Engineer: This site on a VapC family toxin, from a Cystobacterineae type II toxin-antitoxin system, sets greasy helical surfaces beside a positively charged loop. An 85-residue minibinder has to cover the hydrophobic side chains while leaving the charges with partners or water.

The target is: MPTPLADIPSPPPNLLLTEPVPSDALFFDTNCALNGTALAKAQGRHQKTLISSLVYAELTVRRKTTNSLKVIDTFLADLGIQIVPFDTSSARCFFDLSRQVRFDAPPLIRQQESPQACRNRLRFDLAIFAAALQHRATLITDNTNDFEHFPYRAYWKTRSEADLE

The starting binder is: MKESALEQLLRVLKRIIKSGTTFNKSEIIQAMYAYIQDDSASKKEKKLARKLLKQFKGNMTVDEFINEFLKIFFLVDDDDDDDDD

The predicted pose of the binder on its target:
Amino acid sequence: MPTPLADIPSPPPNLLLTEPVPSDALFFDTNCALNGTALAKAQGRHQKTLISSLVYAELTVRRKTTNSLKVIDTFLADLGIQIVPFDTSSARCFFDLSRQVRFDAPPLIRQQESPQACRNRLRFDLAIFAAALQHRATLITDNTNDFEHFPYRAYWKTRSEADLE
Amino acid sequence: MKESALEQLLRVLKRIIKSGTTFNKSEIIQAMYAYIQDDSASKKEKKLARKLLKQFKGNMTVDEFINEFLKIFFLVDDDDDDDDD
């Protein structure tokens, strides 16, 4: 049964609009988390390195055995990558971000991509970004075509901008 | 406890990532041959690993190899066909 509207908690305040620059923690998207040079440089600088459980899901979705998950978990842990949950607070940040992006605007739709496919792609990107904002970390992504149209420019960088290339 | 060929290969790659140590290309090639011959790797993983090994013996850099191998390990199904997604 859905909760009556009067019982739904208010959205969290927009704490990201009033805060200074993000912490020096790095939050990787899937492609950057698979980049050995970026991992090596983050390791050498002793930088806190995070991924969302959504990225972890993307890294594990094709595994068929729990032993494969143990190998993946050990590899990530040995490289100092922390997996953070996508929880209700992440979802509320996602709600706030989603109101600021026009998912069906023509500059964001790729060649031969339906508006529905575009919205699905951007929602996943925004969910990862919301998790990074919740943790006050810099999202590392080379997907400039999508992210240049998102708010909070100070909270994401390419590998080149972060000196992880 | 006996370490699988995959675990041995990942250990070599982790050492390169963590230490920045100059690597021996031959050591990586030997670990890849062991991985390709190990029963624990799926048919699809072995096929992609053979393609990658051929490229690595050519003119692929170690950094490119690590990036491509991590994609094979993380993004390829254990026991599914190429078109299963």

Analyst: All structures and outcomes here are computed, and none is confirmed by experiment.

Engineer: What happens to binding with E7Q/K14A/E64D?

Analyst: It is predicted to improve greatly, making this the running best. On binder helix 1, Ala14 gives up lysine's salt bridge to target Asp78, keeps packing against it and Phe75, and adds Leu79. Binder Gln7 settles against target Val71, while binder position 64 makes no steady contact. A small side chain may let the helix sit closer, though no swap is isolated.

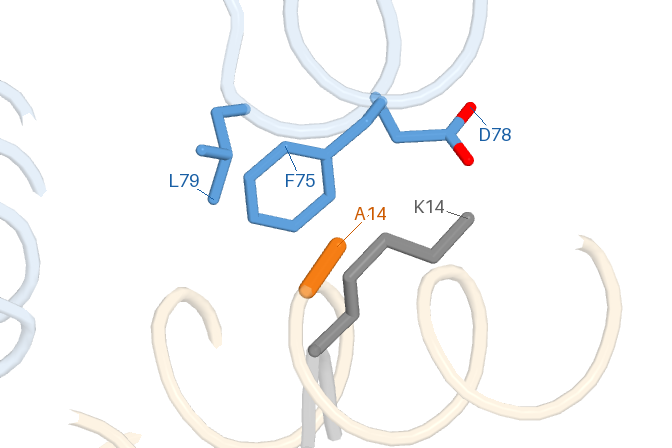
K14A beside target Phe75, Asp78 and Leu79, with the old side chain gray, the new orange and the target blue. Only one of the repeated predictions is pictured each time, with dashes for its possible hydrogen bonds; some don't hold up in repeat predictions, and the text doesn't count them.

Engineer: R11H/I17W/N67H: good idea or bad?

Analyst: Bad; predicted binding drops sharply. On binder helix 4, His67 loses asparagine's hydrogen bond to the target's Gly36 backbone. Binder Trp17 bonds there instead but loses target Ala40, and binder position 11 stays peripheral. Two rings may crowd this patch.

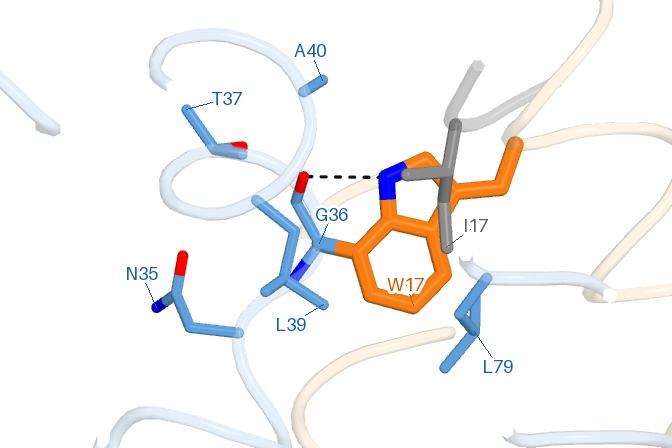
I17W with target Asn35, Gly36, Leu39, Ala40 and Leu79.

Engineer: Your verdict on K18Y/D78Y: tighter, looser or the same?

Analyst: Looser, in the prediction. Binder position 18 shifts from target Leu79 to Gln43. In the binder's acidic tail, Tyr78 replaces a salt bridge to target Arg63 with a hydrogen bond and packing, perhaps a poor trade beside a positive loop.

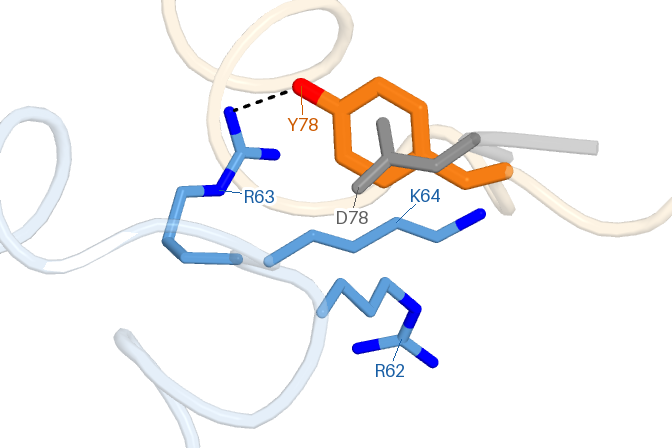
Binder D78Y with target Arg62, Arg63 and Lys64.

Engineer: Is the binder improved by R11N/F74M?

Analyst: It appears not; modelled binding worsens. On binder helix 4, Met74 still meets target Leu34, Leu59 and Ile72 but misses Phe75, suggesting that a flexible chain fills this hydrophobic patch less well than a ring. Binder position 11 still only grazes target Asp78.

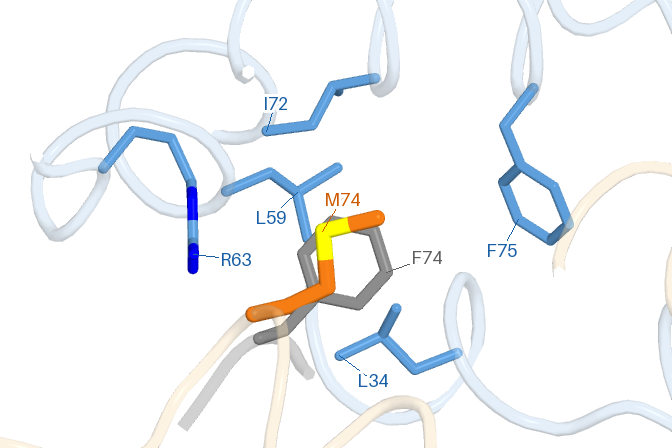
F74M among target Leu34, Leu59, Ile72 and Phe75.

Engineer: If we make K18R/F73Y, do we lose affinity?

Analyst: No, we are predicted to gain it, and both swaps join the running best. Binder Arg18 stays against target Leu79 and adds hydrogen bonds to Gln43 and the Asp78 backbone, as arginine's several donors allow. Binder Tyr73 keeps its contact with target Ile72 and backbone hydrogen bond to Arg63, and now also packs against that arginine. Either swap could be responsible.

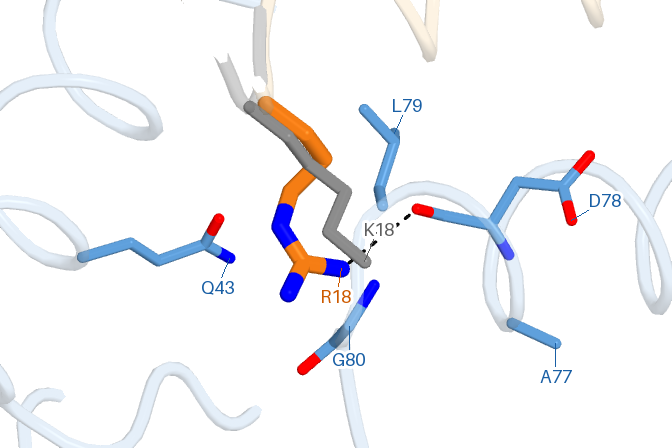
K18R with target Gln43, Asp78 and Leu79.

Engineer: What does L6Y/A14V/D63A do to binding?

Analyst: It is predicted to get much weaker. Binder Tyr6 loses target Val71, while binder position 63 remains marginal. Binder Val14 keeps alanine's partners, but nearby Arg18 lets go of target Gln43 and Leu79. Extra bulk may be displacing helix 1.

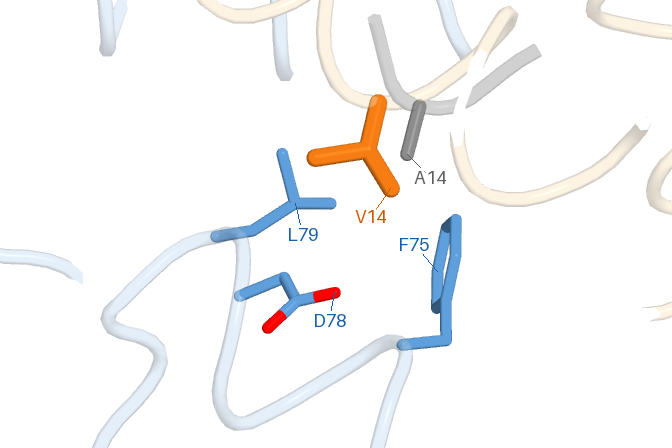
A14V with target Phe75, Asp78 and Leu79.

Engineer: Is E45D/L70F/Y73W a good idea or a bad one?

Analyst: A bad one; computed affinity falls steeply. On binder helix 3, Asp45 loses the salt bridge to target Arg63, plausibly because it is one carbon shorter. Binder Trp73 stops packing against target Arg63 and Ile72, while binder Phe70 retains leucine's partners, target Leu34 and Phe75.

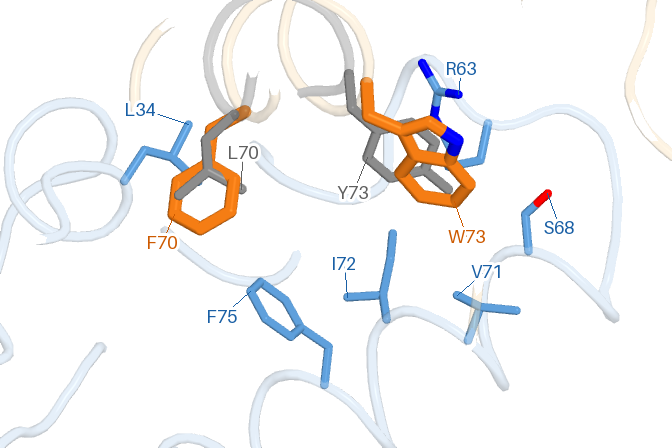
Y73W and L70F with target Leu34, Arg63, Ile72 and Phe75.

Engineer: Tighter, looser or the same with A14Y/Y73W?

Analyst: Far looser by prediction, with no reliable placement of the binder. Tyrosine may not fit where binder Ala14 nestles against target Phe75, Asp78 and Leu79, but the tryptophan could contribute too.

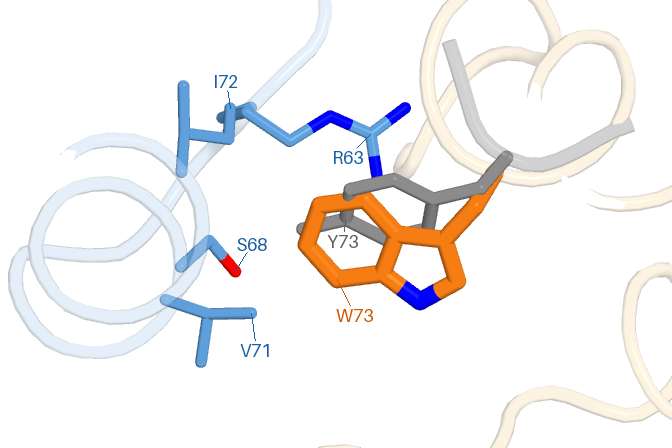
Y73W with target Arg63, Ser68, Val71 and Ile72.

Engineer: Does R18N/L70I improve the design?

Analyst: Apparently not; predicted binding worsens. The binder's shorter Asn18 keeps the bond to the target's Asp78 backbone but loses Gln43 and Leu79. Binder Ile70 holds target Leu34 but loses Phe75, so the position of the side chain's branch may matter.

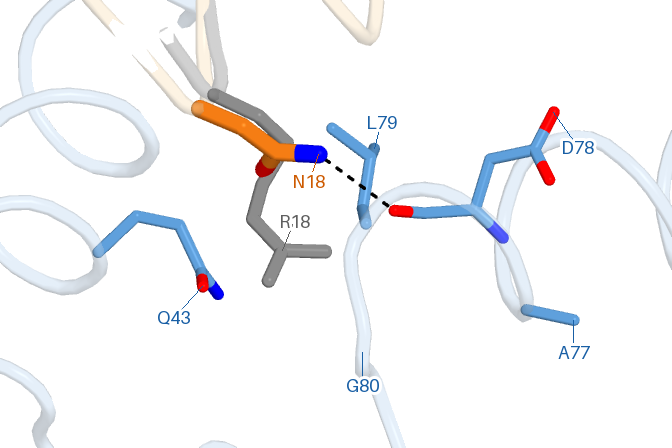
R18N with target Gln43, Asp78 and Leu79.

Engineer: Do we lose affinity with M1L/D63H/D79E?

Analyst: No, predicted affinity is about the same, and the running best stands. Binder Glu79 preserves the negative charge and the salt bridge to target Lys64. Binder positions 1 and 63 make little or no contact either way.

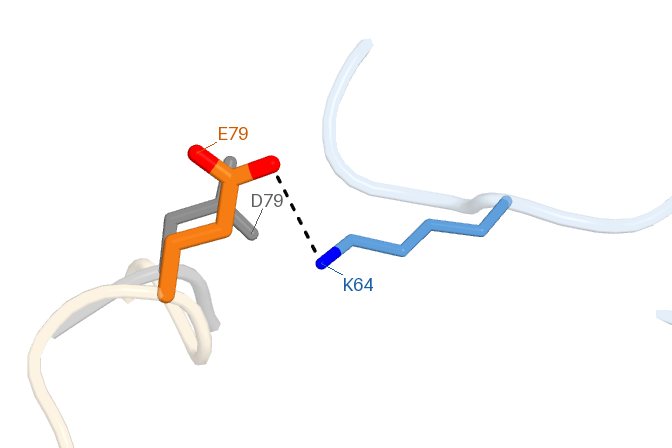
D79E with target Lys64.

Engineer: What happens if we go with L6V/L10E/R11M?

Analyst: Binding is expected to weaken greatly, and no dependable complex emerges. In the running best, binder Leu6 and Leu10 cover target Val71 and Phe75 respectively. Burying glutamate against that ring would probably be costly, though there are no new contacts to confirm it.

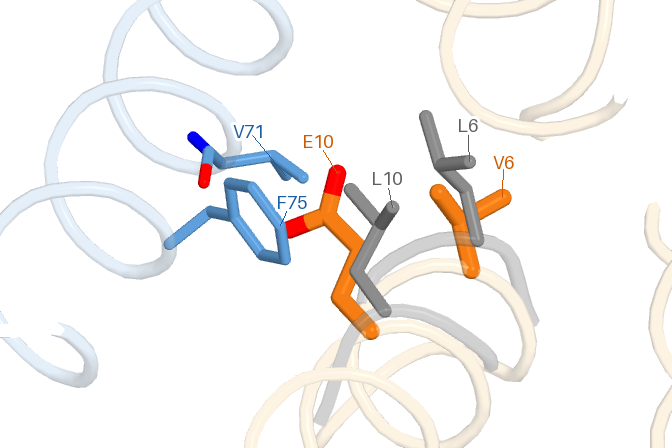
L10E and L6V with target Val71 and Phe75.

Engineer: Good idea or bad: R18M/Y73H/D77E?

Analyst: Bad; modelled binding drops. Binder Met18 touches target Gln43 and Leu79 but lacks arginine's hydrogen bonds. Binder His73 makes backbone bonds to target Arg62 and Arg63 yet loses tyrosine's packing, and binder Glu77 loses a faint contact with target Arg62. Both polar and packing losses may count.

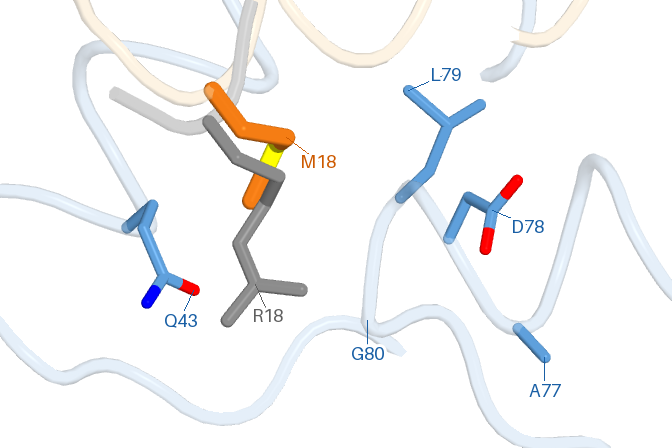
R18M with target Gln43, Asp78 and Leu79.

Engineer: What is the verdict on I17L/L70D?

Analyst: Much looser, as computed, and the binder's position becomes uncertain. Aspartate puts a charge where binder Leu70 meets target Leu34 and Phe75, a likely penalty. Reshaping binder Ile17, which rests on target Gly36 and Leu79, may add to it.

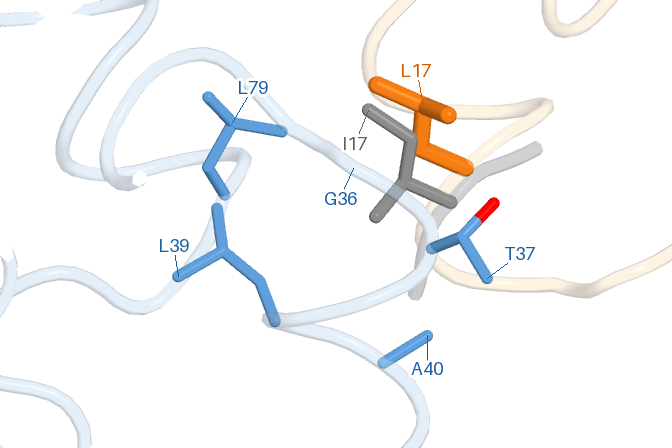
I17L with target Gly36, Leu39, Ala40 and Leu79.

Engineer: Is the binder any better with N67Q/D79R?

Analyst: It appears not; predicted binding is far worse. The binder's longer Gln67 loses the hydrogen bond to the target's Gly36 backbone, suggesting that the amide needs asparagine's reach. Binder Arg79 reverses a charge and forfeits the salt bridge to target Lys64.

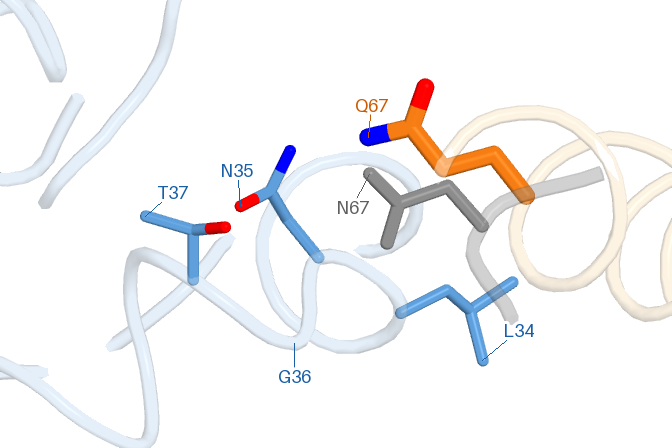
N67Q with target Leu34, Asn35, Gly36 and Thr37.

Engineer: Does L6A/D63M cost us affinity?

Analyst: No, predicted affinity rises, and this becomes the running best. On binder helix 4, Met63 lies against target Gly36, whereas aspartate only brushes Thr37. Binder Ala6 gives up target Val71. Elsewhere, binder Ile17 gains target Leu39, while binder Ala14 and Arg18 lose target Asp78 and Gln43 respectively. The new nonpolar packing may outweigh those losses, but the swaps cannot be separated.

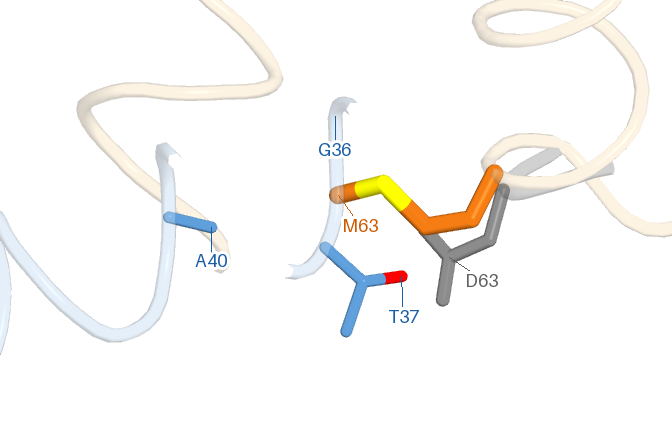
D63M with target Gly36, Thr37 and Ala40.

Engineer: What happens to binding if we go with I17H/F74T/L75Y?

Analyst: It is predicted to get far weaker, and the binder cannot be placed with any certainty. In the running best, binder Ile17 covers target Gly36, Leu39, Ala40 and Leu79, binder Phe74 spans target Leu34, Leu59, Ile72 and Phe75, and binder Leu75 also rests on target Leu34. A polar histidine and a small threonine probably suit those greasy surfaces poorly, and tyrosine adds bulk, but no single swap can be blamed.

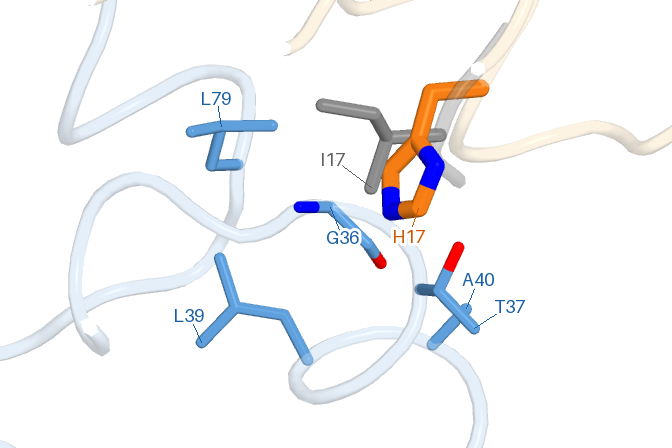
I17H with target Gly36, Leu39, Ala40 and Leu79.

Engineer: Which design is best overall?

Analyst: The one carrying L6A/E7Q/K14A/K18R/D63M/E64D/F73Y. It is predicted to bind far better than the start, with a confidently modelled interface.

Its sequence is: MKESAAQQLLRVLARIIRSGTTFNKSEIIQAMYAYIQDDSASKKEKKLARKLLKQFKGNMTVMDFINEFLKIYFLVDDDDDDDDD

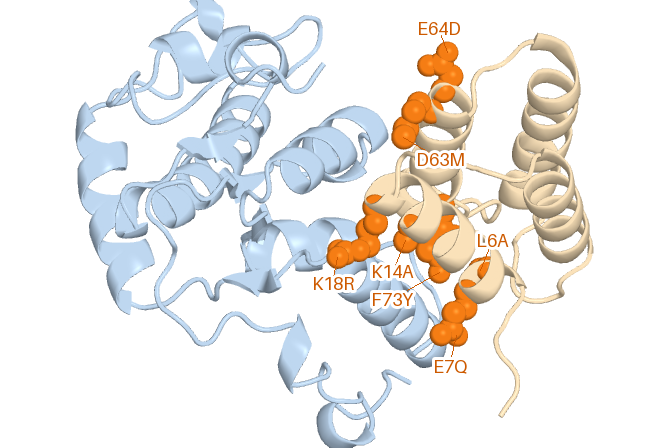
The final complex, with the target pale blue, the binder pale orange and side chains that differ from the start as orange spheres.

Engineer: So what does this target want from a binder?

Analyst: The predictions favor a closely fitted hydrophobic face built from helices 1 and 4. Binder Leu10, Leu70 and Phe74 gather around target Phe75, with the latter two and binder Leu75 covering target Leu34. A small binder Ala14 sits against target Phe75 and Leu79, and binder Ile17 and Met63 provide nonpolar cover around target Gly36.

Around that face, they favor polar groups with suitable reach: binder Arg18 for the target's Asp78 backbone, binder Asn67 for its Gly36 backbone, and binder Glu45 and Tyr73 for its Arg63. Keeping the tail acidic also seems preferable, although its salt bridges are absent from the final model.

They disfavor charges at binder positions 10 and 70, extra bulk at 14, rings at 17, tryptophan or histidine at 73, and replacing Asn67 or Phe74. Because every design changes several residues together, each of these preferences remains an inference.